Shaping a minibinder against the calponin-homology domain of zebrafish mical2b

An arginine on a loop is the landmark of this site, offering a binder both a long side chain and a backbone open to hydrogen bonds. It precedes a helix carrying several hydrophobic side chains in our target, the calponin-homology (CH) domain of [F-actin]-monooxygenase mical2b from Danio rerio.

The target sequence is: EVRPGRLLLWCQNQTQDYRGVNVTDLNTSWRSGLALCALIHRQRPELIDFDSLNEADCAKNNQLAFDVAEREFGIQPVTTGKEMDAERGPDKLIMVLYLSKFYE

The starting minibinder, 86 residues long, is: SSEEEAQLAGMSPEEKSAYRLRVLIKVYKGLRANYPDVPKEDLDRKMNSALRAGKPPKEVAQILADFAFKHAERFPELVDYFREQQ

Every structure and every effect on binding described here comes from computation rather than experiment.

At the start, binder residues Q7, A9 and M11 meet that arginine, R88. The binder's second helix lays V23, V27 and L31 across target I94, L93 and L97, while its K26 pairs with target E83. Binder N34 and Y35 reach target K101, and the fourth and fifth helices extend the interface along the target helix to E104.

The first mutant, with Q7E and Y35F, is predicted to match the starting design. In the binder's first helix, Q7 hydrogen bonds to target R88 and P90, whereas glutamate only grazes R88. In the loop after the second helix, phenylalanine rests on target L97 and K101 just as tyrosine does, so the hydroxyl looks dispensable. Neither substitution is kept.

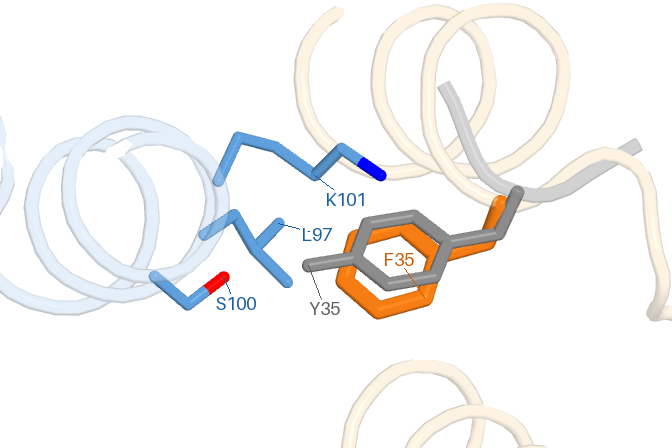
Binder Y35F beside target L97, S100 and K101, with the old side chain in gray, the new one in orange and target residues in blue. Here and below, any dashes link polar atoms that lie close in one sampled model; the text follows the consensus of the predictions, so the two can differ.

The loop substitution Y35H, with D80N in the fifth helix, weakens predicted binding. Histidine merely brushes target L97 and K101, and asparagine gives up a faint contact with target R3. A smaller, more polar ring probably covers the leucine less well, though either change could be responsible. We stay with the starting design.

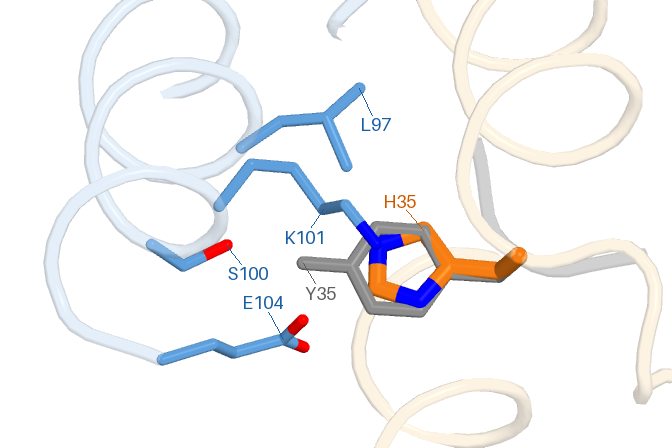
Binder Y35H with target L97, S100, K101 and E104.

The binder with Q7M and L31V should bind about as avidly as the starting design, which stays in place. Methionine trades the glutamine's hydrogen bonds for packing against target R88, and valine still reaches target L97. Elsewhere, binder Y19 gains a hydrogen bond to target D91, while binder F75 leaves target E104. Position 31 seems to accept a smaller hydrophobic residue.

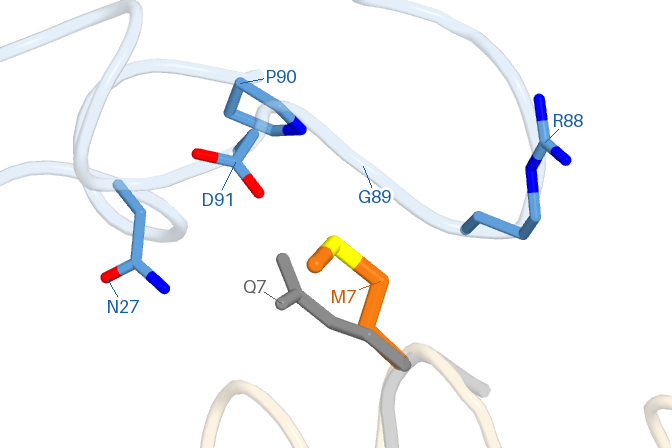
Binder Q7M with target N27, R88, G89, P90 and D91.

The M11D and N34S substitutions sharply reduce predicted affinity and are dropped. Binder M11, in a loop, normally leans on target R88, while N34 at the end of the second helix hydrogen bonds to the backbone of target Q76. The mutant cannot be placed reliably. Aspartate may be a poor substitute for methionine's packing, or serine too short to reach.

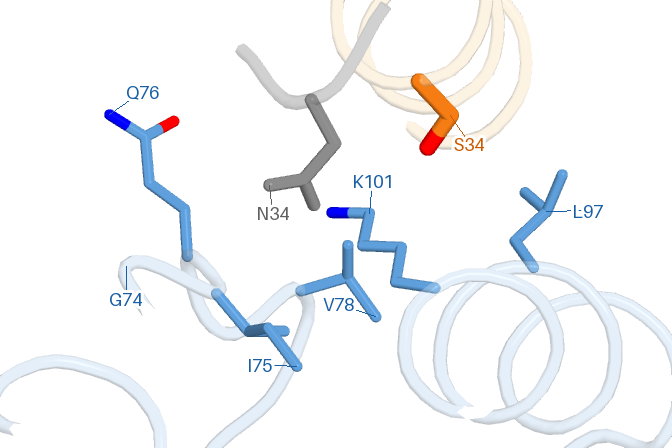
Binder N34S with target residues including Q76, L97 and K101.

The binder with A61E and R74K, both in the fourth helix, is predicted to fall far short of the starting design. Binder A61 lies at the edge of target L93, and R74 forms a salt bridge with target E104. Again there is no trustworthy binding geometry. A charge beside leucine could be costly, or lysine may not reproduce arginine's pairing.

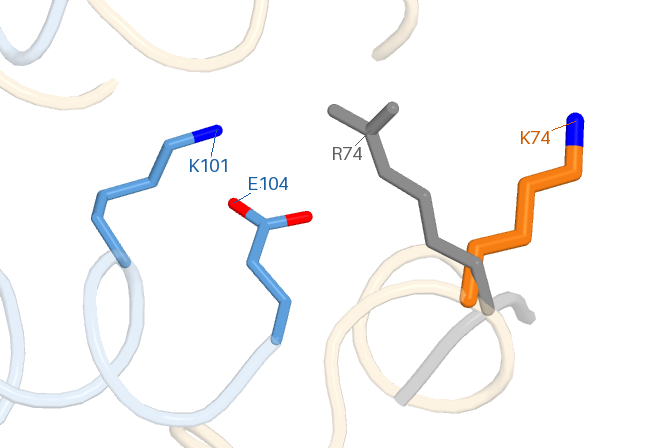
Binder R74K, laid onto the earlier design's pose, with target K101 and E104.

The loop substitution A9L, with Q85S near the binder's C terminus, leaves predicted binding about as it is. Position 9 loses its backbone hydrogen bond to target R88, and position 85 its glancing contact with target K92. Neither contact appears essential, and the pair is not carried forward.

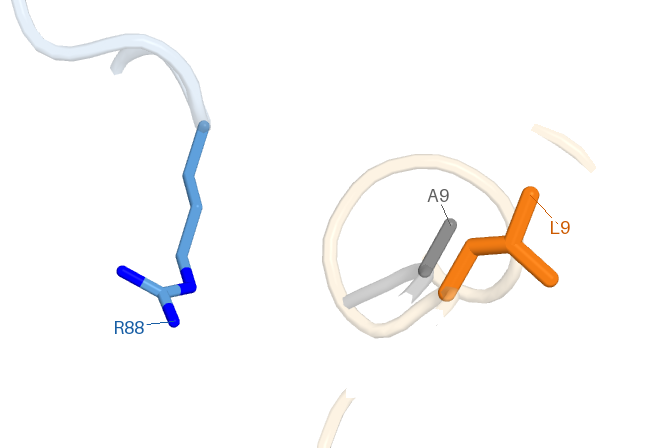
Binder A9L with target R88.

The binder with M11P and L31G should bind less avidly than the starting design. It sits differently, with proline against target V78 where methionine had met R88, and glycine making no lasting contact. Removing the side chain that covers target L97 is a plausible cause, although both new residues also alter backbone preferences.

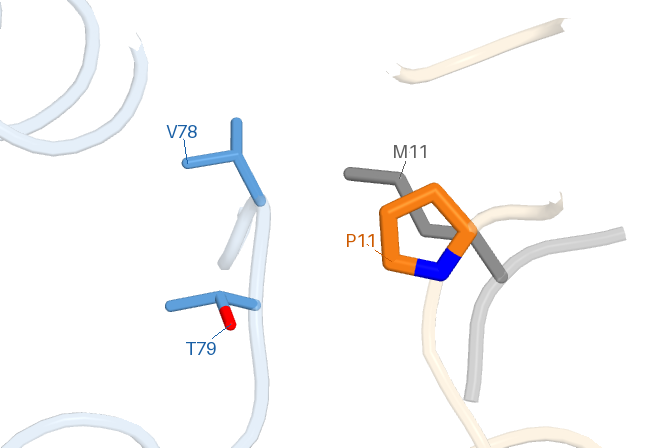
Binder M11P with target V78 and T79, the old binder laid onto the new pose.

The E3D and V79A substitutions enhance predicted affinity. In the first helix, binder E3 sits near the like charge of target D25, whereas the shorter aspartate forms a salt bridge with target K92. Binder K26 also gains polar contacts with target T79 and E87. Exchanging repulsion for attraction is the likeliest explanation, since binder position 79 has no steady contact either way, but an indirect effect is possible. This becomes the best design so far, and both changes carry forward.

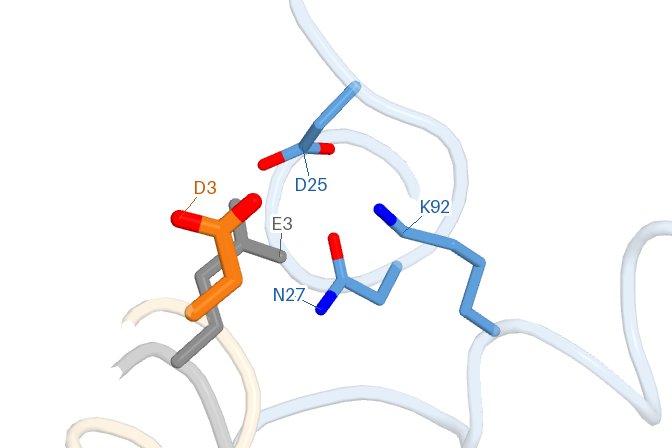
Binder E3D with target D25, N27 and K92.

The binder with Y35M alone is predicted to underperform the best design so far by a wide margin. Here the tyrosine lies against target K101 and hydrogen bonds to the backbone of target L97; with methionine, no dependable pose emerges. Since phenylalanine was tolerated, I infer that the position needs a broad aromatic ring, which a flexible hydrophobic chain cannot replace.

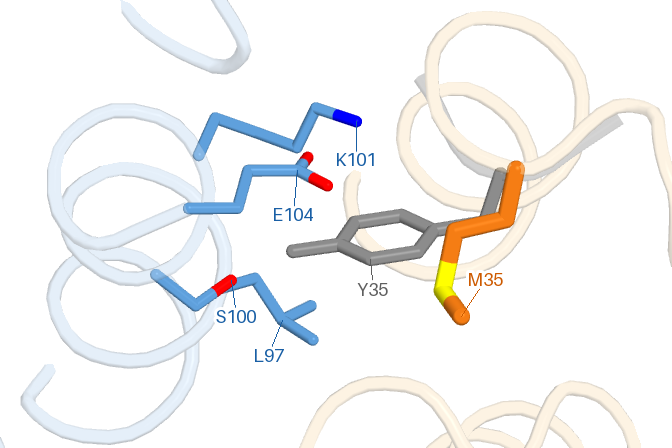
Binder Y35M with target L97, S100, K101 and E104.

The helical substitutions L8M and A61S weaken predicted binding and are set aside. Before and after, binder position 8 only skims target R88, and position 61 target L93, so the local contacts explain little. Farther away, binder K26 loses its hydrogen bond to target T79, and binder E77 comes off target Y103.

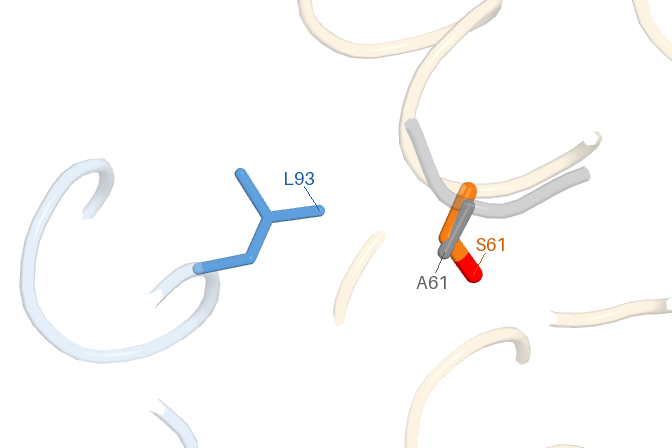
Binder A61S with target L93.

The binder with S49A and E77I should bind about as avidly as the best design so far. Position 49, in the third helix, is off the interface. In the fifth, isoleucine keeps the glutamate's packing against target L7 and Y103 and adds R6. Binder D80 gains a salt bridge to target R6 as binder R74 loses its bridge to target E104, so the effects may cancel. Neither change is kept.

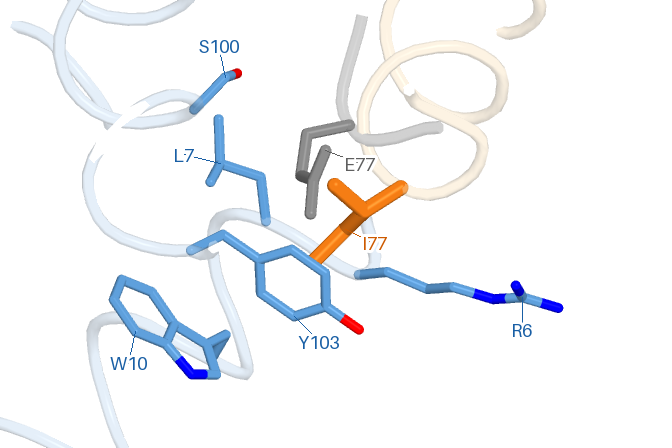
Binder E77I with target R6, L7, W10, S100 and Y103.

The L78F and D80M substitutions reduce predicted affinity and are discarded. Binder L78 lightly touches target L93, V96 and S100, but phenylalanine retains only S100, and methionine loses the aspartate's slight contact with target G5 and R6. Binder Q7 and K26 also shed polar contacts. The bulkier ring may seat the fifth helix poorly, or the lost charge may matter.

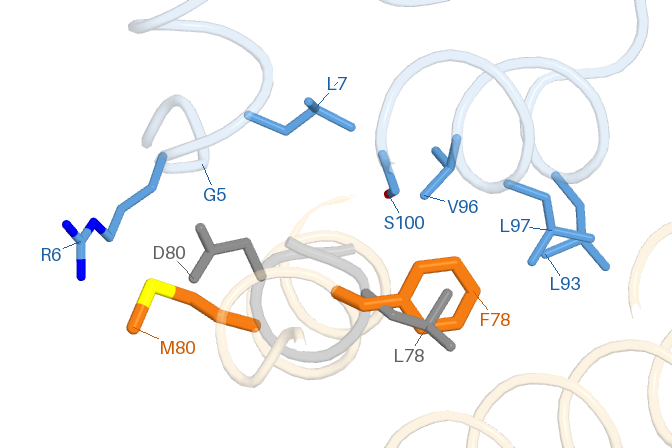
Binder L78F and D80M with target residues including G5, R6, L93, V96 and S100.

The binder with P39D and D80E is predicted to outbind the best design so far by a wide margin. The contacts do not readily explain this: loop position 39 stays off the target, and E80 just grazes target G5. Binder M11 and V27 gain packing against target R88 and I94, respectively, while contacts with target G89, T79 and E87 disappear. The binder may be settling differently, but I cannot credit either substitution alone. Both are carried forward.

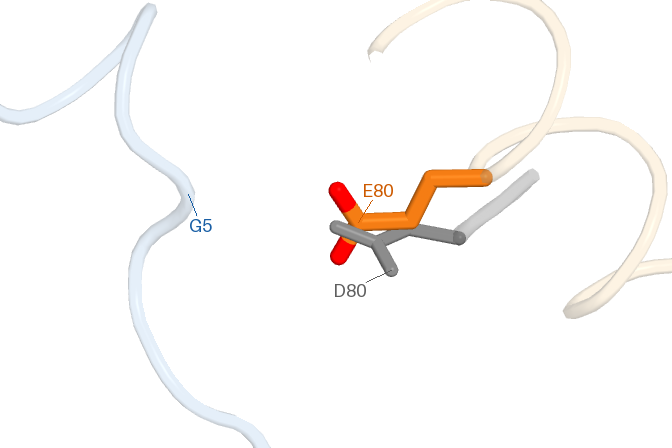
Binder D80E with target G5, the old binder laid onto the new pose.

The second-helix substitutions K26A and L31K greatly weaken predicted binding, and the mutant has no reliable placement. Alanine removes a lysine that both pairs with target E83 and lies along target I94, while the new lysine puts a charge where leucine covered target L97. Either could be damaging, and neither is kept.

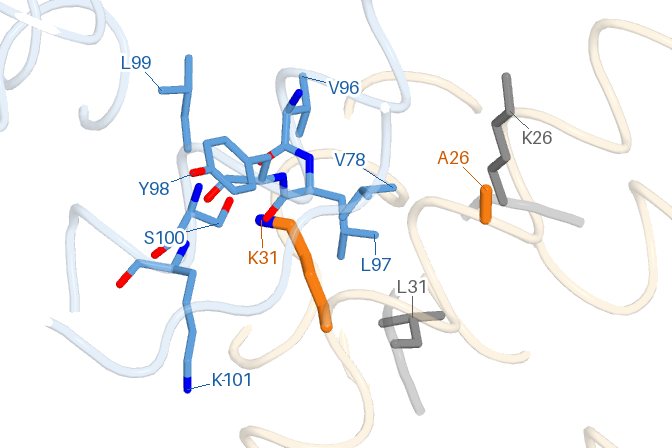
Binder K26A and L31K, laid onto the earlier design's pose, with target V78 and V96 through K101.

The binder with Y19Q and Y35K should bind less avidly than the best design so far. In the second helix, glutamine keeps only a trace of Y19's packing against target R88. Binder K35 finds a salt bridge with target E104 but leaves target K101, and its neighbors A33 and N34 let go of target Q76. The new charge pair apparently does not repay those losses, so both tyrosines stay.

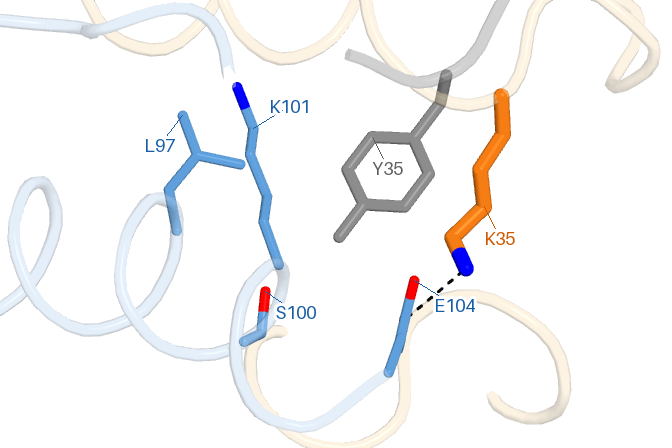
Binder Y35K with target L97, S100, K101 and E104.

The E77A substitution enhances predicted affinity and is kept. Alanine rests against target L7 just as glutamate does, so no new contact here accounts for the gain. Isoleucine also removed the charge without helping, albeit alongside S49A in an earlier design. I therefore suspect that alanine's small size or its preference for helices contributes.

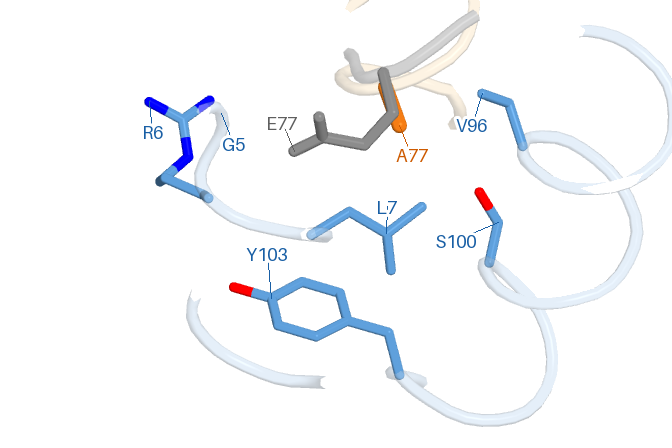
Binder E77A with target residues including R6, L7, S100 and Y103.

That mutant is the best design overall, carrying E3D, P39D, E77A, V79A and D80E, and it is predicted to bind far better than the start, with a confidently modelled interface. Its sequence is: SSDEEAQLAGMSPEEKSAYRLRVLIKVYKGLRANYPDVDKEDLDRKMNSALRAGKPPKEVAQILADFAFKHAERFPALAEYFREQQ

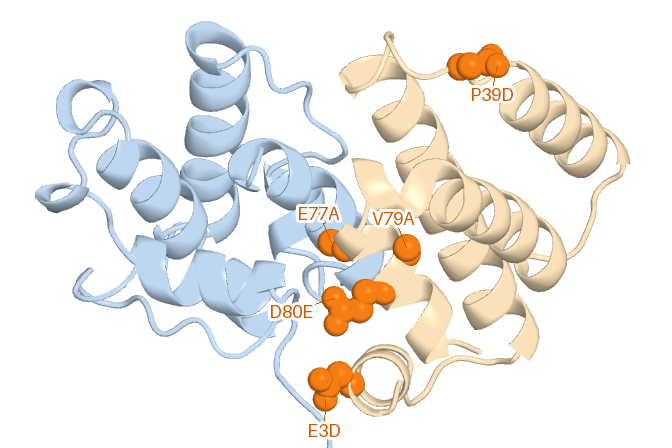
The final complex, with the target in pale blue, the binder in pale orange and side chains that differ from the start as orange spheres.

For this target, the predictions favor hydrophobic cover over L93, I94, V96 and L97, supplied by binder V23, V27, L31, L78, Y81 and F82. Around it, binder R20, K26 and R74 pair with target D91, E83 and E104, and binder N34 holds the backbone of target Q76. Binder Q7, M11 and Y19 meet target R88, with position 7 fairly forgiving. The clearest preference is for tyrosine or phenylalanine at binder position 35, while position 31 accepts leucine or valine and position 77 does best with alanine. Aspartates at 3 and 39, alanine at 79 and glutamate at 80 are favored too, though only as the pairs in which they arrived.

The predictions argue against giving up the six-membered ring at binder position 35. With less certainty, because the substitutions came in pairs, they also disfavor glycine or lysine at 31, polar residues at 61, a bulky ring at 78, loss of the acid at 80, and shortening the side chains at 11, 19, 26 or 34.